# Interface substitutions in a nanobody against a BED-type domain

## The starting interface

The starting design is a 120-residue nanobody modelled against a BED-type domain-containing protein from Rotaria sp. Silwood1.

Target sequence: MDDVHMAEDNSEEEHVHVAPSTTTLTPTSSRRVRIKKRIFRTKWLLINEYSSWLQEIKHDSTKARCKACLKTFSVDCDGISAVEKHLNSNTHKKYMDLF

Starting nanobody: QVQLQESGGGLVQAGGSLRLSCAASGSTFGIIGMGWYRQAPGKEREFVAGINLNGFIRYADSVKGRFTISRDNDTVYLQMNSLKPEDTAVYYCAAVELEDDDDDFIVRYWGQGTQVTVSS

Modelled complex:
Amino acid sequence: MDDVHMAEDNSEEEHVHVAPSTTTLTPTSSRRVRIKKRIFRTKWLLINEYSSWLQEIKHDSTKARCKACLKTFSVDCDGISAVEKHLNSNTHKKYMDLF
Amino acid sequence: QVQLQESGGGLVQAGGSLRLSCAASGSTFGIIGMGWYRQAPGKEREFVAGINLNGFIRYADSVKGRFTISRDNDTVYLQMNSLKPEDTAVYYCAAVELEDDDDDFIVRYWGQGTQVTVSS
Repeated sequence: MDDVHMAEDNSEEEHVHVAPSTTTLTPTSSRRVRIKKRIFRTKWLLINEYSSWLQEIKHDSTKARCKACLKTFSVDCDGISAVEKHLNSNTHKKYMDLF
Repeated sequence: QVQLQESGGGLVQAGGSLRLSCAASGSTFGIIGMGWYRQAPGKEREFVAGINLNGFIRYADSVKGRFTISRDNDTVYLQMNSLKPEDTAVYYCAAVELEDDDDDFIVRYWGQGTQVTVSS
């Protein structure tokens, strides 16, 4: 049994819950990070490096498909950078040379 | 096991056309791609064209614009137009399976080959 939780980045767990033996004055340096959900852009299909394998998923703009790898991947955090990361992955390079 | 049966080879004049077919039979569940290789006398076998389960297609540079690969179920076709004497070779159908080890893909099945001869 594994206690690892996916990023339960709930800062509350780390500070409030514990009854410390000593006085803890945690300096909080919190920055508000606004994460904007990104979407697939059809203009990406015009980019030469992507055009042969990149496919739009019309019912879910937060994802893209690689025709070569037979896989979908998310673009909602990184947008075009997710596409570029996939392009450079070893799995993608291998499936592009299937033959 | 998978068996590959090619057909459609023959003798044709330069500028002519041929259409190759390759029917796969047997336990085809593990095949993720099919395609064509060719081997001319004294040369190594070289890739010509391939198509995967999603319809992703790849061509060798030497045949782009002249050859067209397509798939219908377990049969793959190679339409060869504007043939040149340099296209003379034995053409082999190939089927690719995903290897379970560290290795990449492997052409696990080959057809017996069909001769294509292009006269000048």

Numbering is sequential along each chain, not by an antibody scheme. In CDR2, binder N52 hydrogen-bonds to the backbone of target K67 and A68, binder F56 rests against target S52, W53, K67, A68 and M96, and binder R58 pairs with target D97. Binder I32, F47, V96 and F105 gather around the target's hydrophobic C-terminal residues, L98 and F99, while binder D104 forms a salt bridge with target K94.

All structures and effects described here come from computation, not experiment. Each mutant carries substitutions in the binder and is compared with the template, the best design up to that point.

## CDR2 and CDR3 around target L70 and the C-terminal helix

N54L+R58K+L98R+F105G is predicted to be helpful and becomes the template. Binder L54 extends its contact from target L70 to R65 and K67, whose long aliphatic stems suit leucine. Binder K58 preserves the bonds to target D97 and the M96 backbone, and binder R98 only grazes the target. G105 gives up the phenylalanine's packing, but binder I106 and R108 now engage target L98. No single substitution can be credited.

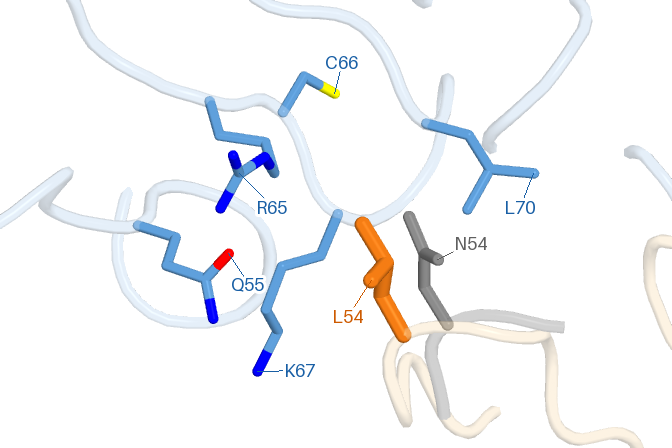
N54L beside target R65, K67 and L70, with the old side chain gray, the new one orange and target residues blue. Only one of the repeated predictions is pictured each time, with dashes for its possible hydrogen bonds; some don't hold up in repeat predictions, and the text doesn't count them.

With G33N+I106W, predicted affinity decreases. Binder N33 reaches target L98 and F99, and W106 spreads from target L98 to K94 and Y95. However, binder L54 loses target R65 and K67, and binder K58 loses its salt bridge. Added packing may thus come at a cost elsewhere.

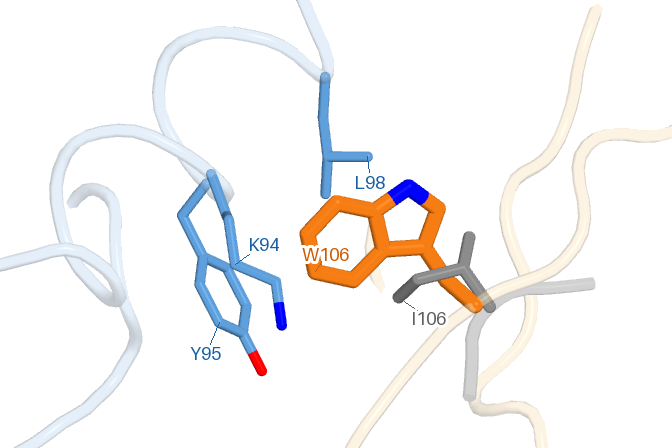
I106W beside target K94, Y95 and L98.

L53T+K58R+G105D+I106F is expected to reduce affinity. D105 gains a salt bridge with target K94 and F106 covers more of the helix, but binder T53 largely withdraws from target L70 and binder R58 lacks the salt bridge to target D97. These losses may outweigh the gains.

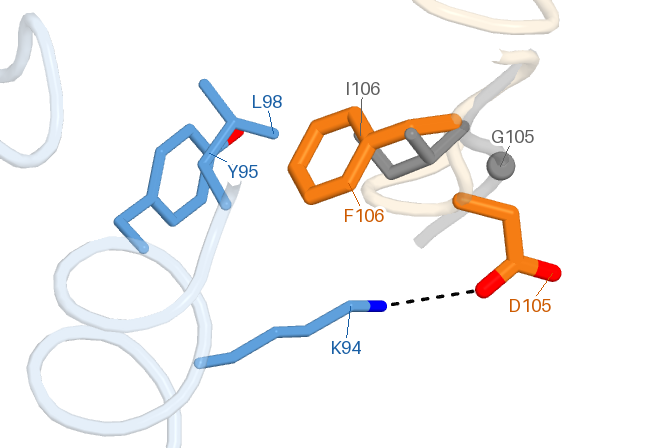
I106F and G105D near target K94, Y95 and L98.

## The surroundings of target L98 and F99

Predicted affinity is much lower for M34A+G50Y+L53F+K58A, and no reliable binding pose emerges. In the template, binder M34 and G50 skim target F99, binder L53 meets target L70, and binder K58 bonds to target M96 and D97. Tyrosine may crowd F99, and alanine cannot reproduce the lysine's bonds.

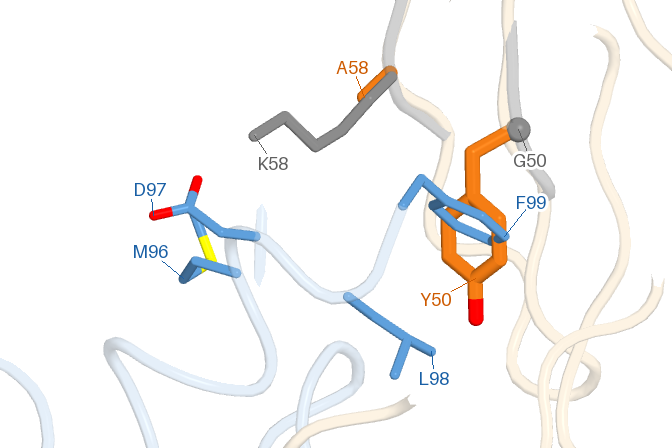
K58A and G50Y overlaid on the template pose, with target M96, D97, L98 and F99.

G50E+G105E is predicted to be very harmful. The glycines it replaces lie lightly against target F99 and K94, respectively. The mutant cannot be placed with confidence, but a charge beside the nonpolar ring of F99 is a plausible liability.

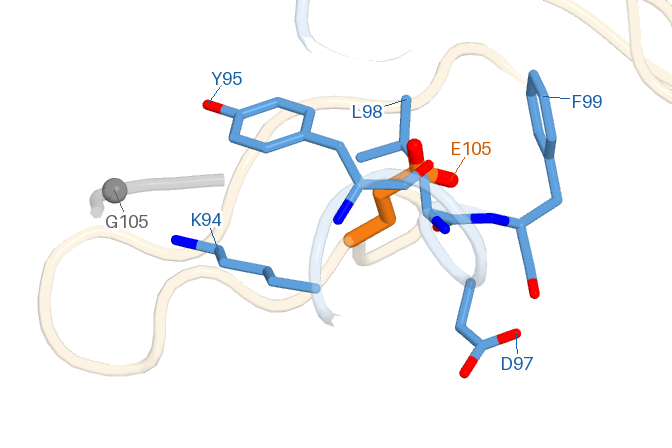
G105E overlaid on the template pose, near target K94, Y95 and L98.

R98N+G105Y sharply reduces predicted binding. Both original residues make only marginal contacts, binder R98 around target C69 to K71 and Y95, and G105 at target K94. The mutant's pose is uncertain, and those contacts do not explain so large a loss.

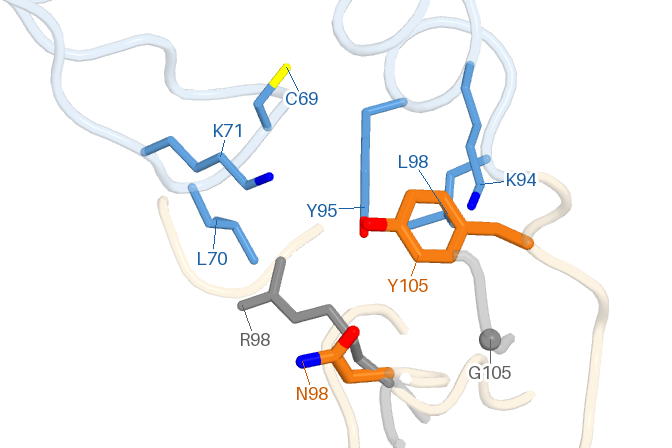
G105Y and R98N overlaid on the template pose, with target L70, K71, K94 and Y95.

F29S+G33I increases predicted affinity, and both substitutions are carried forward. Binder position 29 has no steady contact before or after, whereas I33 settles against target L98 and F99, plausibly filling hydrophobic space that glycine leaves open. Binder F56 and K58 also gain target F99, while binder I32 and V96 loosen from target L98 and the K58 salt bridge disappears. The earlier N33 reaches the same residues as I33, so nonpolar character may matter, although neither is tested alone.

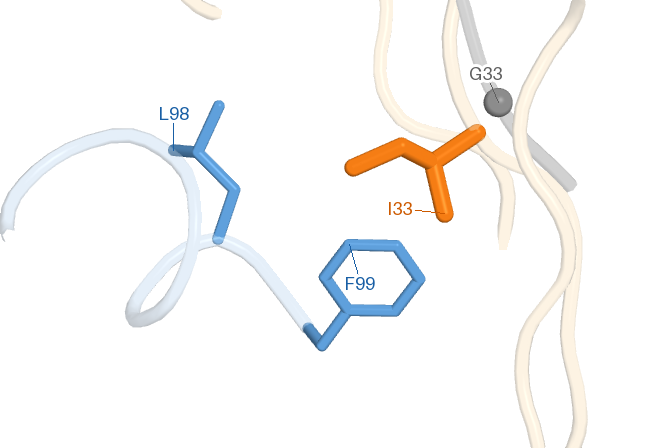
G33I beside target L98 and F99.

## Backbone contacts at target K67, M96 and L98

N52Q+R98N+D104S+R108Q is expected to reduce affinity greatly and yields no dependable pose. In the template, binder N52 and R108 hydrogen-bond to the target backbone at K67 and L98, respectively. Binder R98 bonds to target Y95, and D104 pairs with target K94. Disturbing these polar links together may leave the binder poorly anchored.

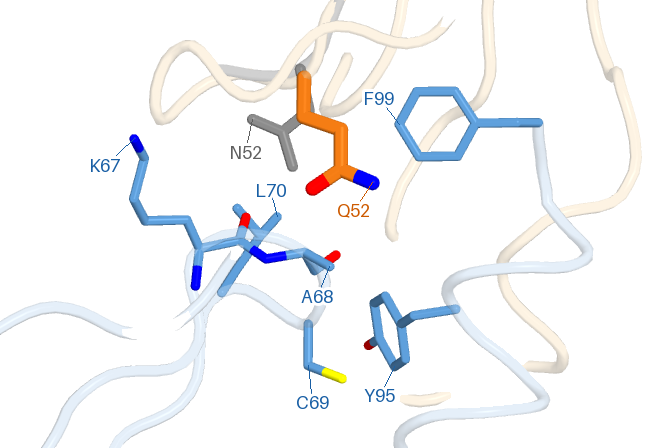
N52Q overlaid on the template pose, near target K67, A68 and F99.

For G50L+K58R, predicted affinity is far lower, and the complex is again poorly defined. Binder G50 and K58 both border target F99 in the template, with K58 also bonded to the target M96 backbone. Tyrosine, glutamate and leucine at position 50 all accompany large losses, suggesting little room there, though each comes with other substitutions.

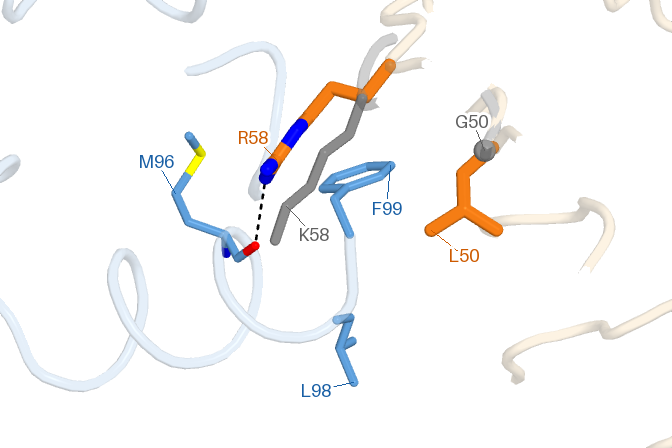
K58R and G50L with target M96, L98 and F99.

I33H+N52V is predicted to be strongly harmful, leaving no credible pose. Histidine brings a polar ring to where isoleucine meets target L98 and F99. Valine has no polar group to replace the asparagine that bonds to the target K67 backbone. Either could be responsible.

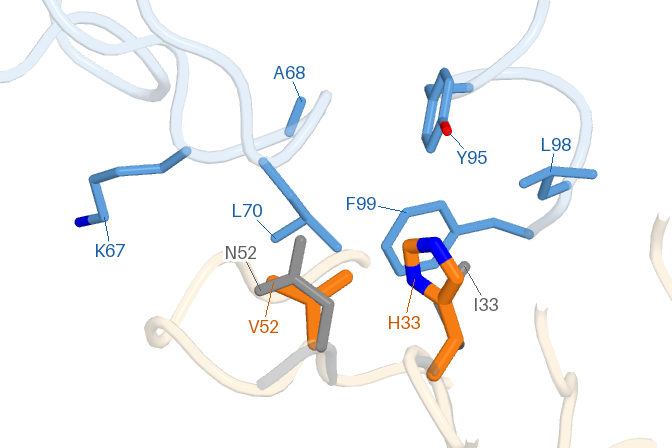
I33H and N52V overlaid on the template pose, with target K67, A68, L98 and F99.

With L53P+R108K, predicted affinity decreases steeply. Binder P53 still contacts target L70, but K108 loses the arginine's hydrogen bond to the target L98 backbone and most of its packing. Lysine may lack the reach and flat guanidinium group needed here; proline may also strain CDR2.

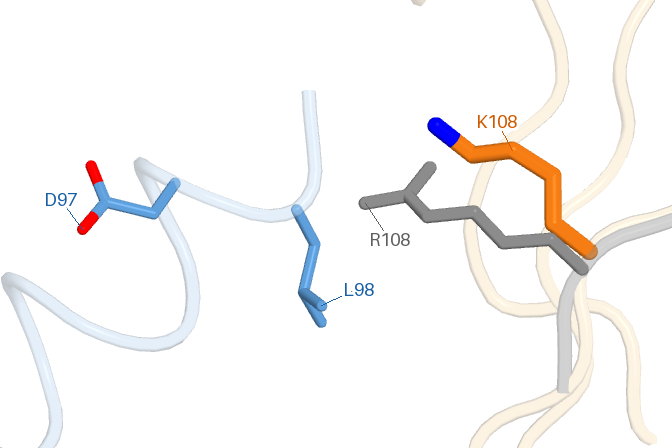
R108K beside target D97 and L98.

## Target R65 to L70 and the adjoining surface

Predicted binding is greatly reduced by L54F+V96I. Binder F54 meets target R65, K67 and L70 just as leucine does, and binder I96 remains at the margin of target L98. Binder Y37 loses a hydrogen bond to the target F99 backbone, but the contacts offer no clear account of the effect's size.

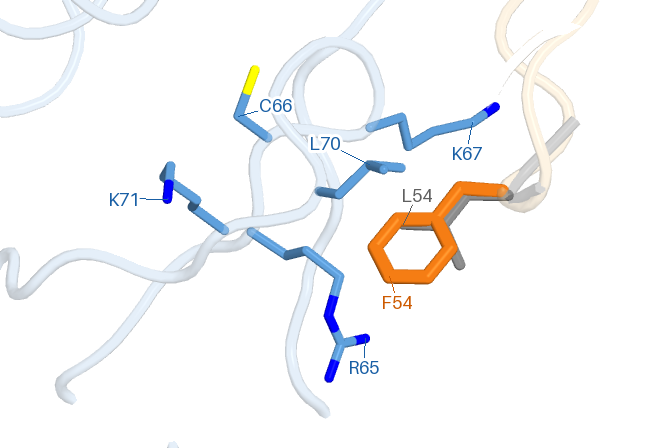
L54F beside target R65, K67 and L70.

I32Y+L54V+R98Y+I106P has much lower predicted affinity. Binder Y32 and Y98 add packing and hydrogen-bond to target A68 and K94, respectively, and D100 gains salt bridges with target K71 and K94. P106 retains target L98, while binder V54 loses target R65 and binder Y37 loses its bond. The many new contacts evidently do not guarantee a better design, and the cause remains unclear.

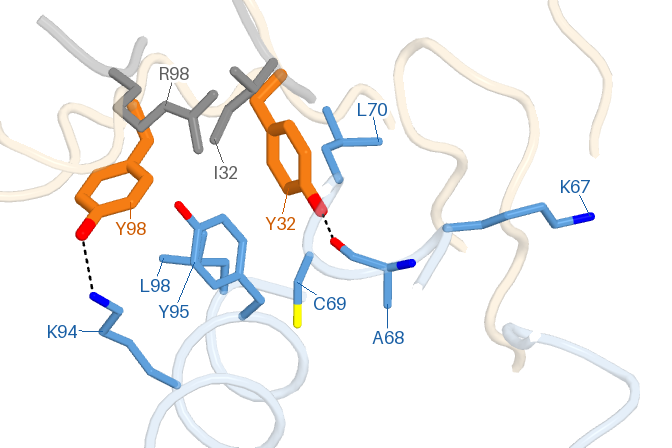
I32Y and R98Y with target A68, L70, K94, Y95 and L98.

N52W+K58F is expected to reduce affinity severely, and no trustworthy pose is found. Bulky aromatics replace the residues that hydrogen-bond to the target backbone at K67 and M96, probably breaking those bonds and crowding the interface.

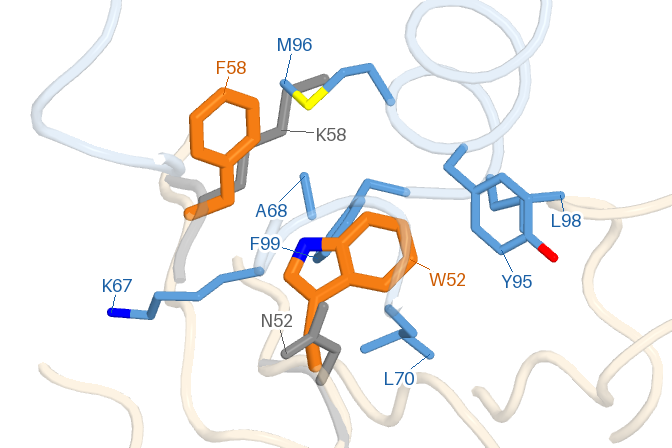
N52W and K58F overlaid on the template pose, with target K67, A68, M96 and F99.

Predicted binding is improved by N52T+L53I, which becomes the template. Binder T52 keeps the bond to the target K67 backbone and adds packing against target A68 and F99, while binder I53 retains target L70. The gain comes despite binder Y37 and K58 losing their hydrogen bonds. Compared with glutamine, valine and tryptophan, threonine may fit because it is both compact and polar, although I53 could share the credit.

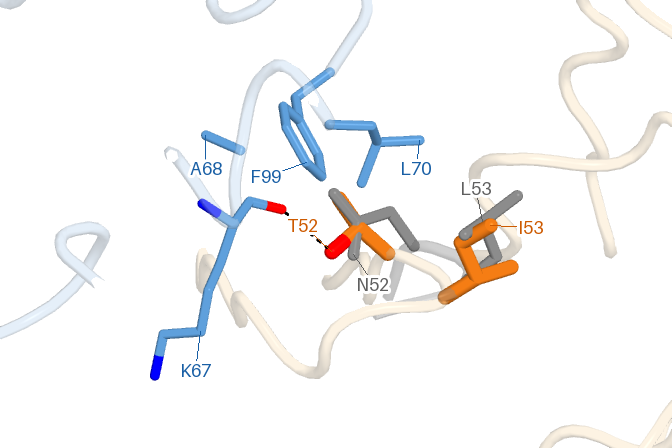
N52T and L53I with target K67, A68, L70 and F99.

## The helix face at target K94, Y95 and L98, and its periphery

I106F+V107E is expected to enhance affinity and is carried forward. F106 extends the isoleucine's contact with target L98 to K94 and Y95, a surface suited to an aromatic ring. E107, like the valine, has no steady contact, and binder D103 loses a backbone hydrogen bond to target K94. Phenylalanine and tryptophan at 106 also occur in earlier unfavorable mutants, so any benefit seems to depend on the accompanying residues.

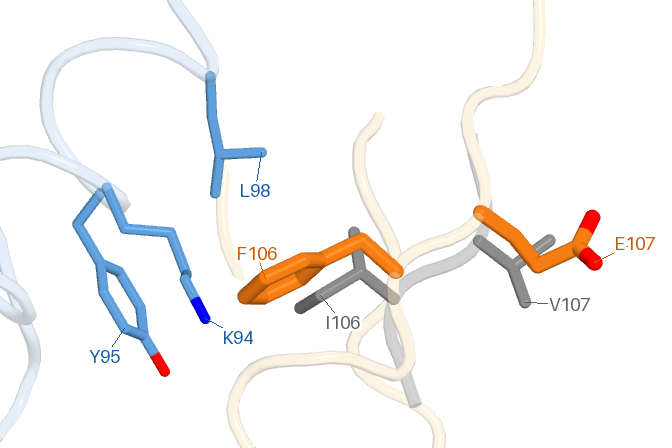
I106F and V107E near target K94, Y95 and L98.

Predicted affinity decreases markedly with I33R+L54A+V96I+R98F. Binder R33 gains hydrogen bonds to the target backbone but brings a charge into a largely nonpolar site, and binder I96 reaches target F99. Binder A54 loses target R65 and L70, binder F98 lacks the hydrogen bond to target Y95, and F106 slips off target K94 and Y95. These costs may exceed the gains, which include restored bonds from binder Y37 and K58.

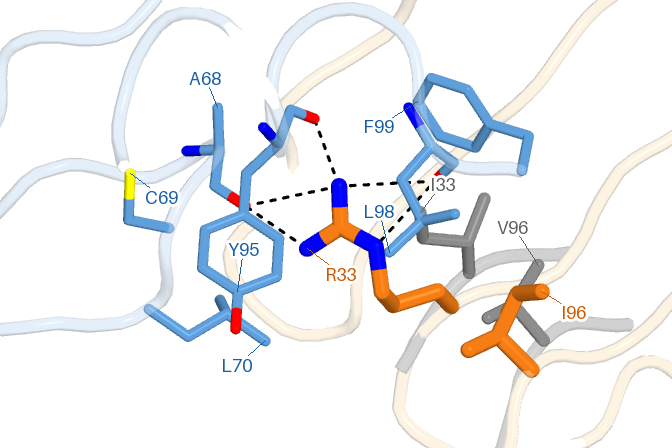
I33R and V96I with target A68, Y95, L98 and F99.

E97L+E99L leaves predicted binding essentially unchanged, and the template is retained. Neither binder position contacts the target steadily as glutamate or leucine, which may explain the tolerance. Binder D103 regains its backbone bond to target K94 without evident benefit.

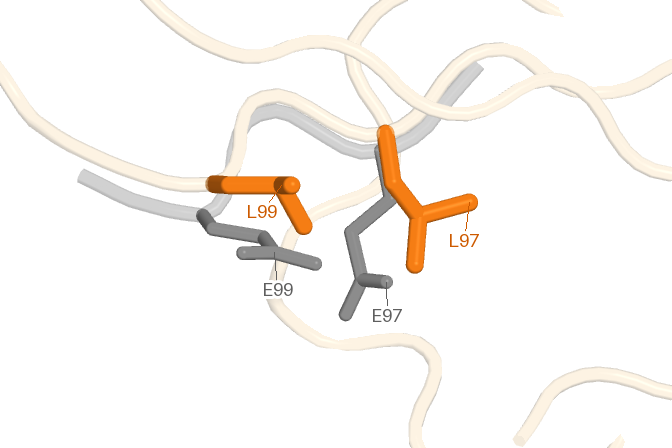
E97L and E99L, with no target residue close enough to draw.

I32S+I51R is predicted to be highly harmful. Binder I32 lies against target L70 and Y95, whereas serine only brushes L70. Binder R51, like the isoleucine, scarcely meets target F99. D103 also loses its hydrogen bond to target Y95, and F106 its contact with target K94. Lost hydrophobic support is a likely factor, though arginine could also disturb the nanobody's own packing.

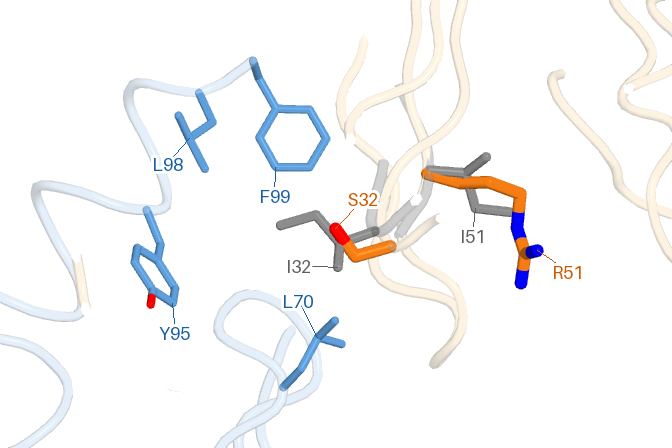
I32S and I51R with target L70, Y95, L98 and F99.

## The resulting interface

The best design is the template formed by I106F+V107E, with far higher predicted affinity than the start and a confidently modelled interface. Altogether it carries F29S+G33I+N52T+L53I+N54L+R58K+L98R+F105G+I106F+V107E.

Final nanobody: QVQLQESGGGLVQAGGSLRLSCAASGSTSGIIIMGWYRQAPGKEREFVAGITILGFIKYADSVKGRFTISRDNDTVYLQMNSLKPEDTAVYYCAAVEREDDDDDGFERYWGQGTQVTVSS

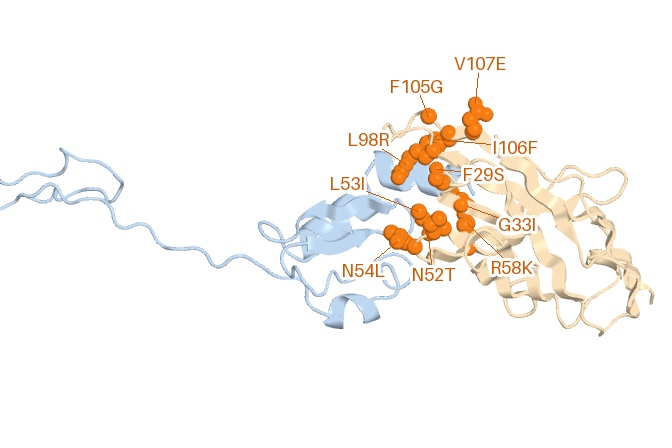
The final complex, with the target pale blue, the binder pale orange and side chains that differ from the start as orange spheres.

The predictions favor hydrophobic coverage of two neighboring target surfaces. At the target's C-terminal end, this comes from aliphatic binder I33, aromatic F47, F56 and F106, and the long side chain of K58. Around target R65, K67 and L70, it comes from medium-sized aliphatic residues at binder positions 32, 53 and 54.

The favored polar contacts are a compact hydrogen-bonding residue at binder 52 for the target K67 backbone, arginines at binder 98 and 108 for target Y95 and the L98 backbone, and aspartates at binder 103 and 104 for target K71 and K94. A salt bridge to target D97 appears dispensable.

Because every mutant combines substitutions, these preferences remain inferences. Within that limit, the predictions favor keeping glycine at binder 50 and avoiding polar or charged residues at 33, bulky or purely nonpolar residues at 52, and marked changes in size at 32 and 54.